Tuning a nanobody against a type II secretion protein

The target is a bacterial type II secretion system protein I/J from Planctomycetota, possibly a single domain of it: MKNRKSHRQRTGFTLIETLIATAFLAAAMGMTLKMHQSRLDFERISLQRLTDQLAIENIAERLVAVDDESLSDTAAELADQAGGQVNVDPFESGSTRGQHLTITIDSAGGPLVHHVWRLEPES

The starting binder is a nanobody: DVQLVESGGGVVQPGGSLRLSCVASGYISSFLWTGWYRQAPGKEREKVAHIFDSGSLTYADSAKGRFTISRDESKNTVYLQMNSLRPEDTAAYYCRALDFDRAENYWGQGTLVTVSS

This is the structural model for those sequences.
Amino acid sequence: MKNRKSHRQRTGFTLIETLIATAFLAAAMGMTLKMHQSRLDFERISLQRLTDQLAIENIAERLVAVDDESLSDTAAELADQAGGQVNVDPFESGSTRGQHLTITIDSAGGPLVHHVWRLEPES
Amino acid sequence: DVQLVESGGGVVQPGGSLRLSCVASGYISSFLWTGWYRQAPGKEREKVAHIFDSGSLTYADSAKGRFTISRDESKNTVYLQMNSLRPEDTAAYYCRALDFDRAENYWGQGTLVTVSS
């Protein structure tokens, strides 16, 4: 009864199976490497943006103490040292008057913009 | 505490030159900028020049090309070289500094500059 032998191996199908498996592994490795690179890039950009956000907030906090006569020059220099710009515009809203500062810093992943409103003292 | 002491004011003829000096004394921290302001009789006080810790310079339009601000860090001194003086430059000149870390503005007592024939 049991003189049945193993079936003939199909050598051509074995080569095709190896090629398909190799292509699949290469694609899987390529996708994995791309995912790791994207993760590293995101982390790098996120850290750079956090640092730049802290710098812009530090500039904004310190400008509170600067008087009106020197505000434009002081803000422009601080922004330039951080690689950005400051715009100083007058504003009036109801009985409230003052200066509106728009601080822009170039950052990884796009510019950061911060707004500061400085109120004039009552006369 | 920080004190700013001006010197070099006086009377000169039109076209003359003066050099103002401002010496910082006392406890000195980093100034973001030091500069000069002036106030003529009956006029508002105005900026003349700033020198920043970076070395950047700014001038009022009325001062450009005639006045030069400079600094000697070894002497804690800031200079204003005023050339081609005109009668409209007659004013009290004040040294001023901003200590950004302490959020404090310092003023000198002023030195008088008179330009008249």

Residues are numbered sequentially along each chain, not by an antibody scheme. However plausible they look, the structures and binding effects here are computed, not measured.

The nanobody sits against a largely helical, acidic surface. Its CDR2 loop hydrogen-bonds to the target's Asp73, Glu77 and Gln81, while Leu32 and Trp33 in CDR1 rest on target Leu78 and Ser70. CDR3 reaches the target's Arg62, Val66 and Asp67, and framework residues Arg45 and Lys47 form salt bridges with target Glu69 and Asp73. Each variant is built from and compared with the best design so far, called the working design.

Problem: What does F31L/D53S/S56R/E104K do?

Solution: Predicted binding is essentially unchanged, so the starting design stays. In CDR2, Arg56 turns a hydrogen bond with target Glu77 into a salt bridge. Ser53 removes a negative charge near that glutamate but gives up a hydrogen bond to target Gln81, so gains and losses may cancel. Binder positions 31 and 104 make no lasting contact before or after.

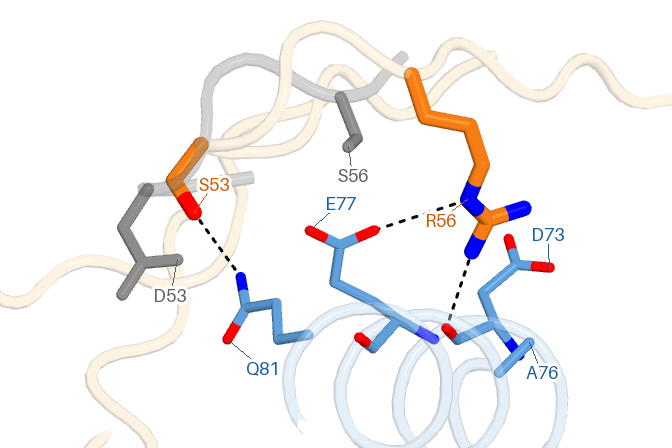
S56R and D53S near target Glu77 and Gln81, with old side chains gray, new ones orange and target residues blue. These views use one predicted model apiece and draw its polar contacts as dashes; the text follows the consensus of the predictions, so the two can differ.

Problem: How does S56R/L98F/F100Y/D101W fare?

Solution: It scores above the start and becomes the working design. Arg56 pairs with the target's Glu77 and Asp80. In CDR3, where Leu98 only grazes the surface, the larger Phe98 lies against target Arg62, Ala65 and Val66. Tyr100 stays on target Arg62 and Leu78 and adds a backbone hydrogen bond to the arginine, while Trp101 keeps its own backbone bond there but loses the salt bridge. Fuller packing and charge pairing may both contribute, though no single mutation can take the credit.

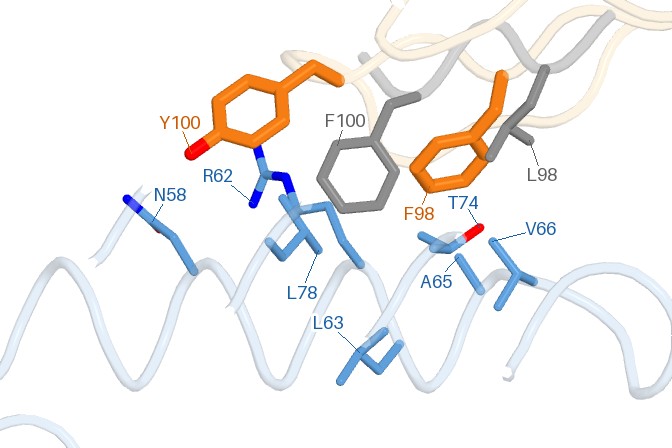
F100Y and L98F beside target Arg62, Ala65, Val66 and Leu78.

Problem: What comes of adding a hydroxyl in CDR2 with F52Y?

Solution: Predicted binding is reduced, and Phe52 stays. The tyrosine still touches target Asp73 and Glu77 but leaves Thr74, and the binder's His50 and Thr58 lose their hydrogen bonds to Asp73. In this setting, the hydroxyl seems to unsettle its neighbors without compensation.

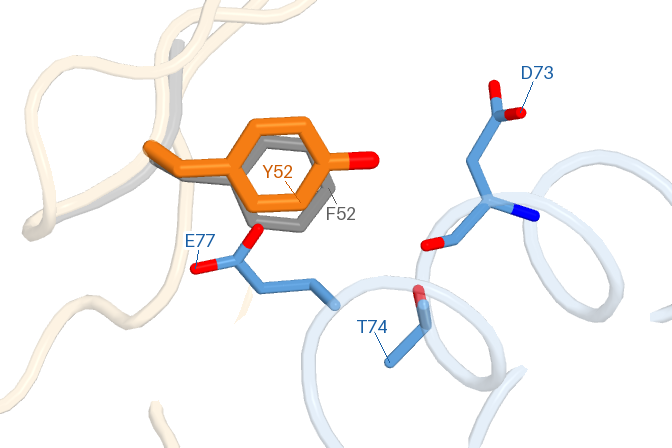
F52Y with target Asp73, Thr74 and Glu77.

Problem: How does A103T in CDR3 compare?

Solution: It scores far below the working design. Ala103 only brushes target Glu61, Arg62 and Ala65, yet with threonine the nanobody cannot be placed reliably. There may be no room for a branched side chain, but such light contacts do not explain the size of the drop.

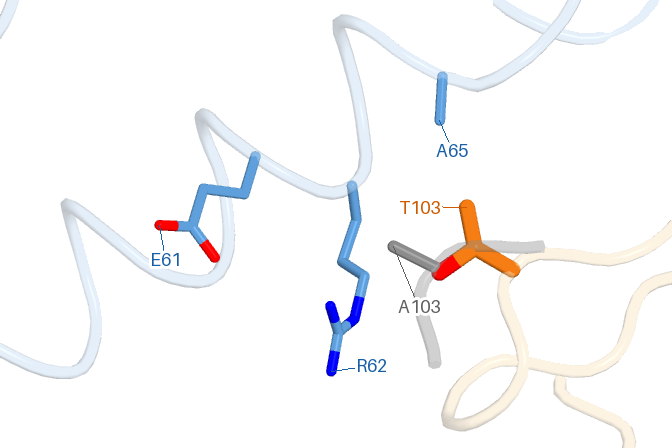
A103T near target Glu61, Arg62 and Ala65.

Problem: What happens with F52Y/S54F in CDR2?

Solution: The pair is predicted to be very harmful, leaving the binding position uncertain. Ser54 hydrogen-bonds to target Glu77, which phenylalanine's side chain cannot do. A greasy ring beside that charge plausibly adds to the cost of F52Y alone.

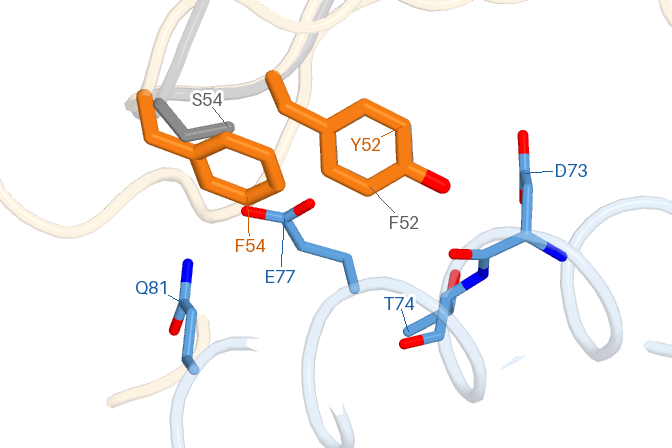
S54F and F52Y overlaid on the earlier pose, near target Asp73, Glu77 and Gln81.

Problem: Where does H50N/F52H/D53T/Y100Q land?

Solution: Far below the working design, with no dependable model of the complex. The mutations alter CDR2 residues that meet target Asp73, Glu77 and Gln81, and remove the CDR3 ring lying on target Arg62 and Leu78. Their separate effects cannot be told apart.

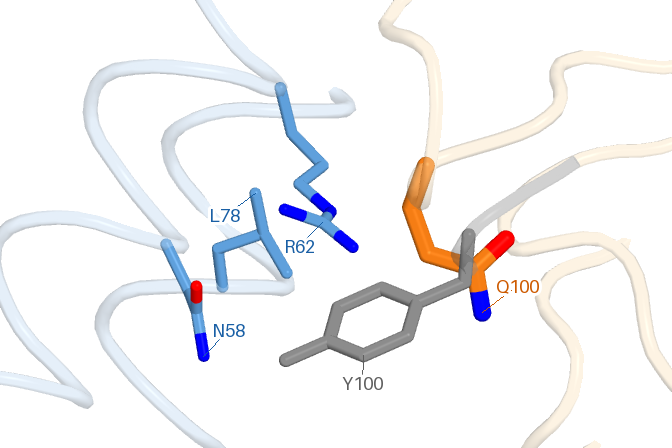
Y100Q overlaid on the earlier pose, with target Asn58, Arg62 and Leu78.

Problem: What is the effect of R96N/Y100L in CDR3?

Solution: Predicted binding is sharply reduced, and no clear docking emerges. Neutral asparagine cannot keep Arg96's salt bridge to target Asp67, and leucine lacks the flat face Tyr100 offers target Arg62. Either loss could matter.

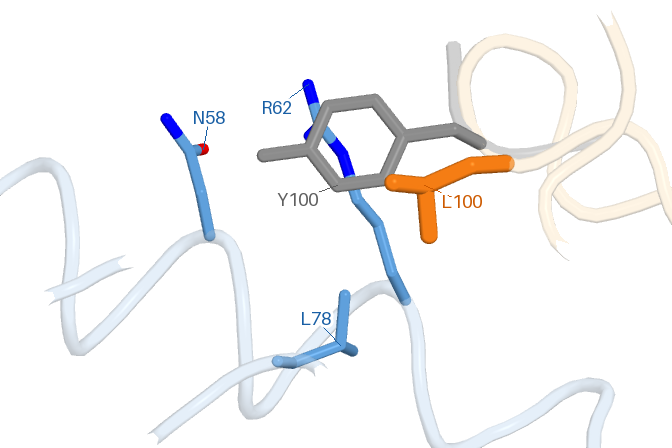
Y100L beside target Asn58, Arg62 and Leu78.

Problem: How does CDR1 respond to W33P?

Solution: The mutation is predicted to be severely harmful. Trp33 rests on target Ser70 and hydrogen-bonds to Thr74. Proline has neither the broad ring nor the donor, and it may also bend the loop, although the variant's placement is too uncertain to tell.

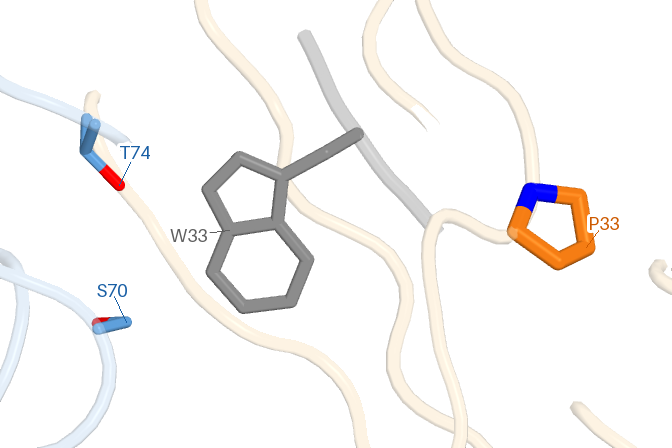
W33P overlaid on the earlier pose, with target Ser70 and Thr74.

Problem: What does S54R do in CDR2?

Solution: Predicted binding is improved, and Arg54 joins the working design. Where serine hydrogen-bonds to target Glu77, arginine forms salt bridges with Glu77 and Asp80 and leans on Gln81. A long, positive side chain appears well matched to this acidic stretch of helix. Farther away, the binder's Asn105 gains hydrogen bonds to target Asp67.

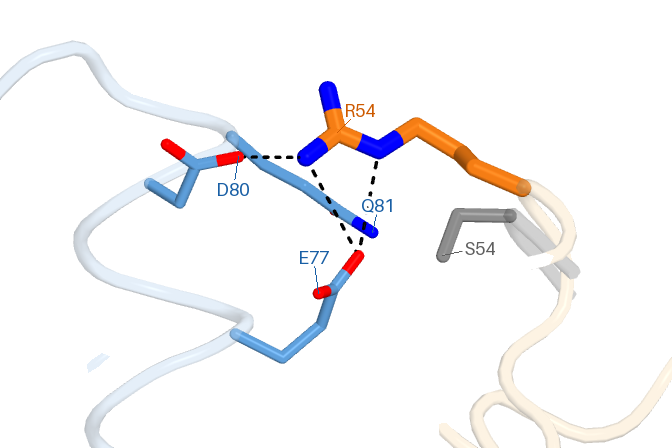
S54R with target Glu77, Asp80 and Gln81.

Problem: What about L32T in CDR1?

Solution: This variant falls far below the working design and has no trustworthy pose. Leu32 sits against target Leu78, and the shorter, more polar threonine probably cannot maintain that hydrophobic contact.

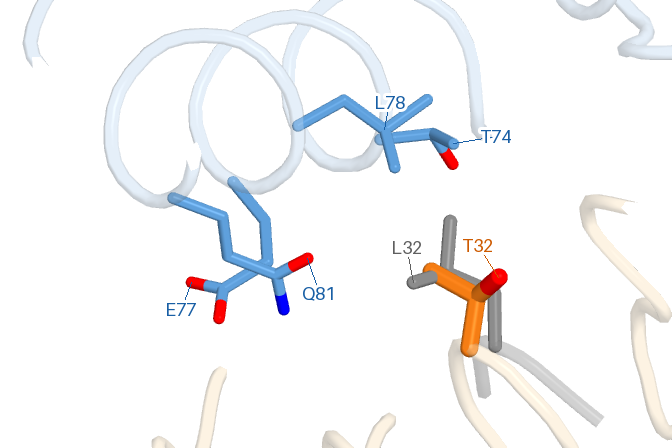
L32T near target Thr74, Glu77, Leu78 and Gln81.

Problem: How does F52W/R56V/R96G/Y100K perform?

Solution: The set is predicted to be very harmful, and its new contacts cannot be resolved. It removes the arginines that pair with target Glu77 and Asp67, enlarges the ring beside Asp73, and swaps the ring on target Arg62 for a like charge. Any of these could contribute.

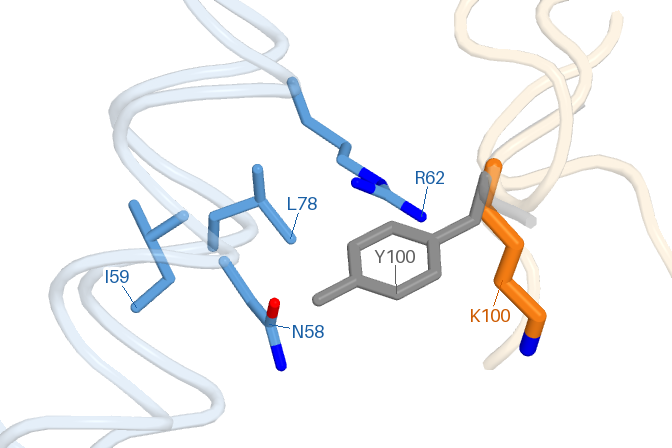
Y100K overlaid on the earlier pose, near target Arg62 and Leu78.

Problem: What follows from F52Y/R96K?

Solution: The pair is predicted to be helpful and is carried forward. Lys96 keeps the salt bridge to target Asp67, adds one to Glu69 and hydrogen-bonds to Ser70. Tyr52 bonds to the backbone of target Asp73, and framework residues Tyr37 and Trp107 gain contacts with target Ser70 and Glu69, respectively. The binder's His50 and Thr58 again lose their hydrogen bonds to Asp73. Since F52Y alone scores lower in an earlier design, its effect may depend on its company, but R96K is never tested by itself.

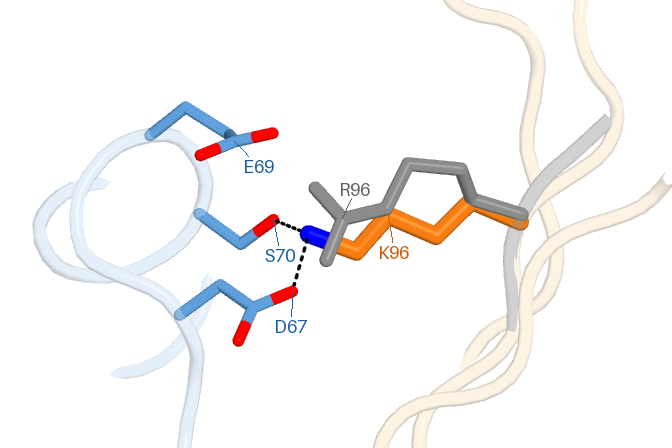
R96K with target Asp67, Glu69 and Ser70.

Problem: Where does R54S/K96R/F98Y/W101D leave the design?

Solution: Predicted binding is greatly reduced, with no reliable pose, even though three positions simply regain their starting residues. Serine cannot keep Arg54's salt bridges to target Glu77 and Asp80, and Tyr98 brings a hydroxyl to the ring that sits by target Ala65 and Val66. These are possible causes, neither of them isolated.

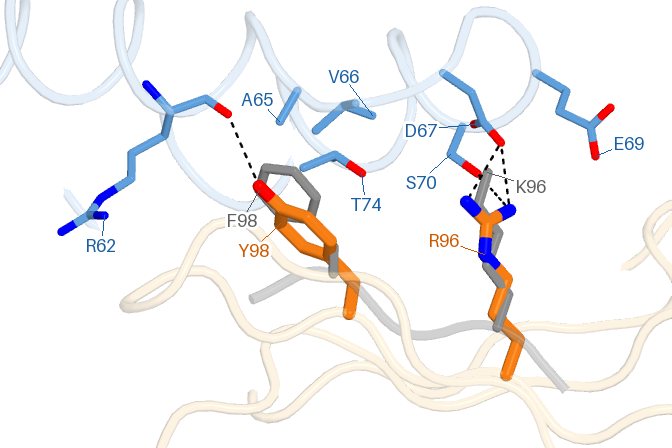
F98Y and K96R near target Arg62, Val66, Asp67 and Glu69.

Problem: What does Y52N/R54H/W101D/N105W bring?

Solution: It scores far below the working design and cannot be docked convincingly. Mostly neutral histidine is a poor substitute for Arg54 beside target Glu77 and Asp80. In CDR3, tryptophan is unlikely to reproduce Asn105's hydrogen bonds to target Ala65 and Asp67. Losing the binder's rings at 52 and 101 may matter too.

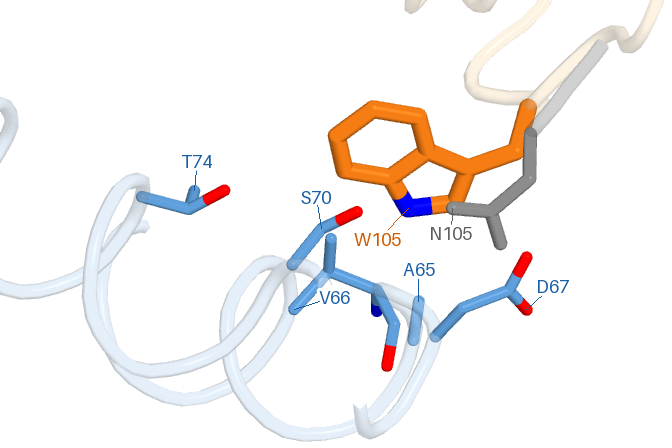
N105W overlaid on the earlier pose, near target Ala65, Val66 and Asp67.

Problem: How does R56T in CDR2 turn out?

Solution: Predicted binding drops steeply, and the pose becomes uncertain. Threonine has neither the reach nor the charge for Arg56's salt bridge with target Glu77. That suggests the arginine matters here, even with the binder's Arg54 close by.

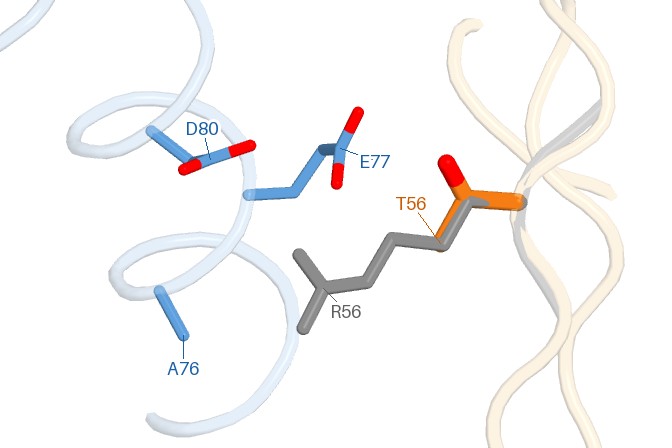
R56T overlaid on the earlier pose, with target Ala76, Glu77 and Asp80.

Problem: What is the result of H50Y/N105Y?

Solution: The two tyrosines are predicted to be very harmful, with no well-defined complex. His50 lies against target Asp73, and Asn105 fits closely along target Ala65, Val66 and Asp67. Larger rings may crowd either site.

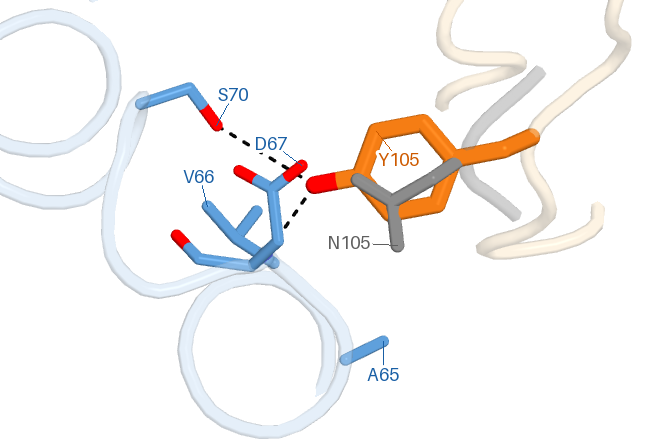
N105Y beside target Ala65, Val66, Asp67 and Ser70.

Problem: How does N105L in CDR3 compare?

Solution: It scores below the working design. Leucine is close to asparagine in size and still touches target Val66 and Asp67, but the hydrogen bonds to Ala65 and Asp67 disappear. The binder's Tyr37 and Lys96 also lose their bonds to target Ser70. Packing alone apparently cannot replace the amide.

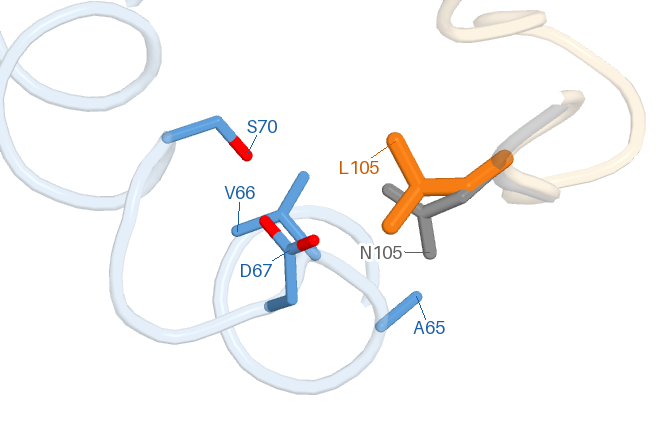
N105L with target Ala65, Val66, Asp67 and Ser70.

Problem: What does Y52K do in CDR2?

Solution: Predicted binding is much reduced, and the nanobody has no settled placement. Tyr52 bonds to the backbone of target Asp73 and rests on Glu77. Although lysine complements those acids in charge, this position seems to depend more on the ring's shape.

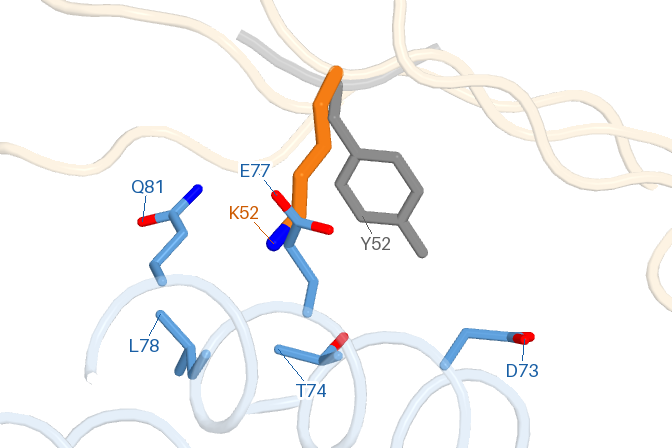
Y52K overlaid on the earlier pose, near target Asp73, Thr74 and Glu77.

Problem: What happens with N105F in CDR3?

Solution: It is predicted to be strongly harmful. Phenylalanine touches only target Asp67 and makes none of asparagine's hydrogen bonds. Across the interface, the binder's His50 leaves target Asp73 and its Arg54 loses the salt bridges to Glu77 and Asp80, suggesting that the bulky ring shifts the whole nanobody.

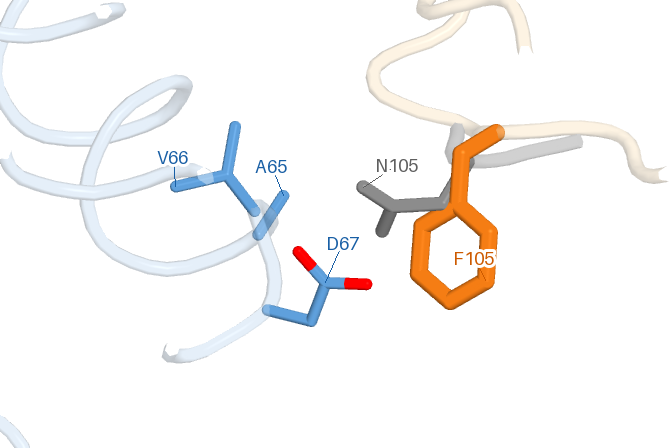
N105F beside target Ala65, Val66 and Asp67.

The best design overall carries F52Y/S54R/S56R/R96K/L98F/F100Y/D101W. It scores far above the start, and its interface is predicted with moderate confidence.

Its sequence is: DVQLVESGGGVVQPGGSLRLSCVASGYISSFLWTGWYRQAPGKEREKVAHIYDRGRLTYADSAKGRFTISRDESKNTVYLQMNSLRPEDTAAYYCKAFDYWRAENYWGQGTLVTVSS

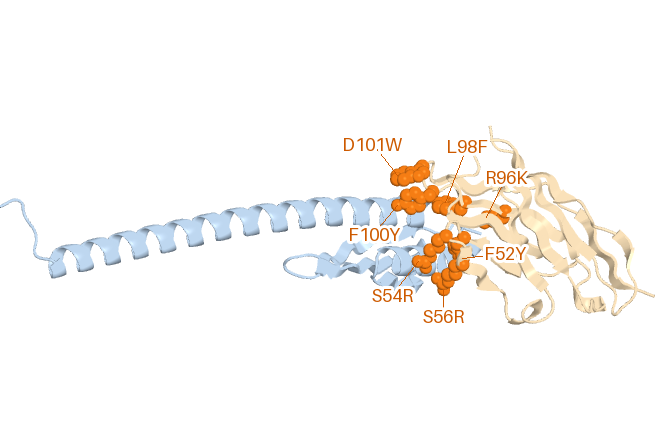
The final complex, with the target pale blue, the binder pale orange and side chains that differ from the start as orange spheres.

Against this target, the predictions favor long, positive side chains in particular places: arginines at binder positions 54 and 56 facing the target's Glu77 and Asp80 patch, and lysine at 96 facing Asp67 and Glu69. They favor an aromatic ring at binder position 52, with tyrosine scoring well alongside Lys96 and Arg54. The binder's Leu32, Trp33, Phe98 and Tyr100 supply packing around target Leu78, Ser70, Val66 and Arg62, though the evidence for the two CDR3 rings comes only from combined mutations. Binder position 105 does best with asparagine, a compact side chain that can hydrogen-bond around target Asp67.

The predictions disfavor hydrophobic or bulky residues at binder position 105, threonine at 32, 56 or 103, and proline at 33. They also disfavor trading the ring at 52 for lysine: even on an acidic surface, positive charge seems to help only where the side chain fits.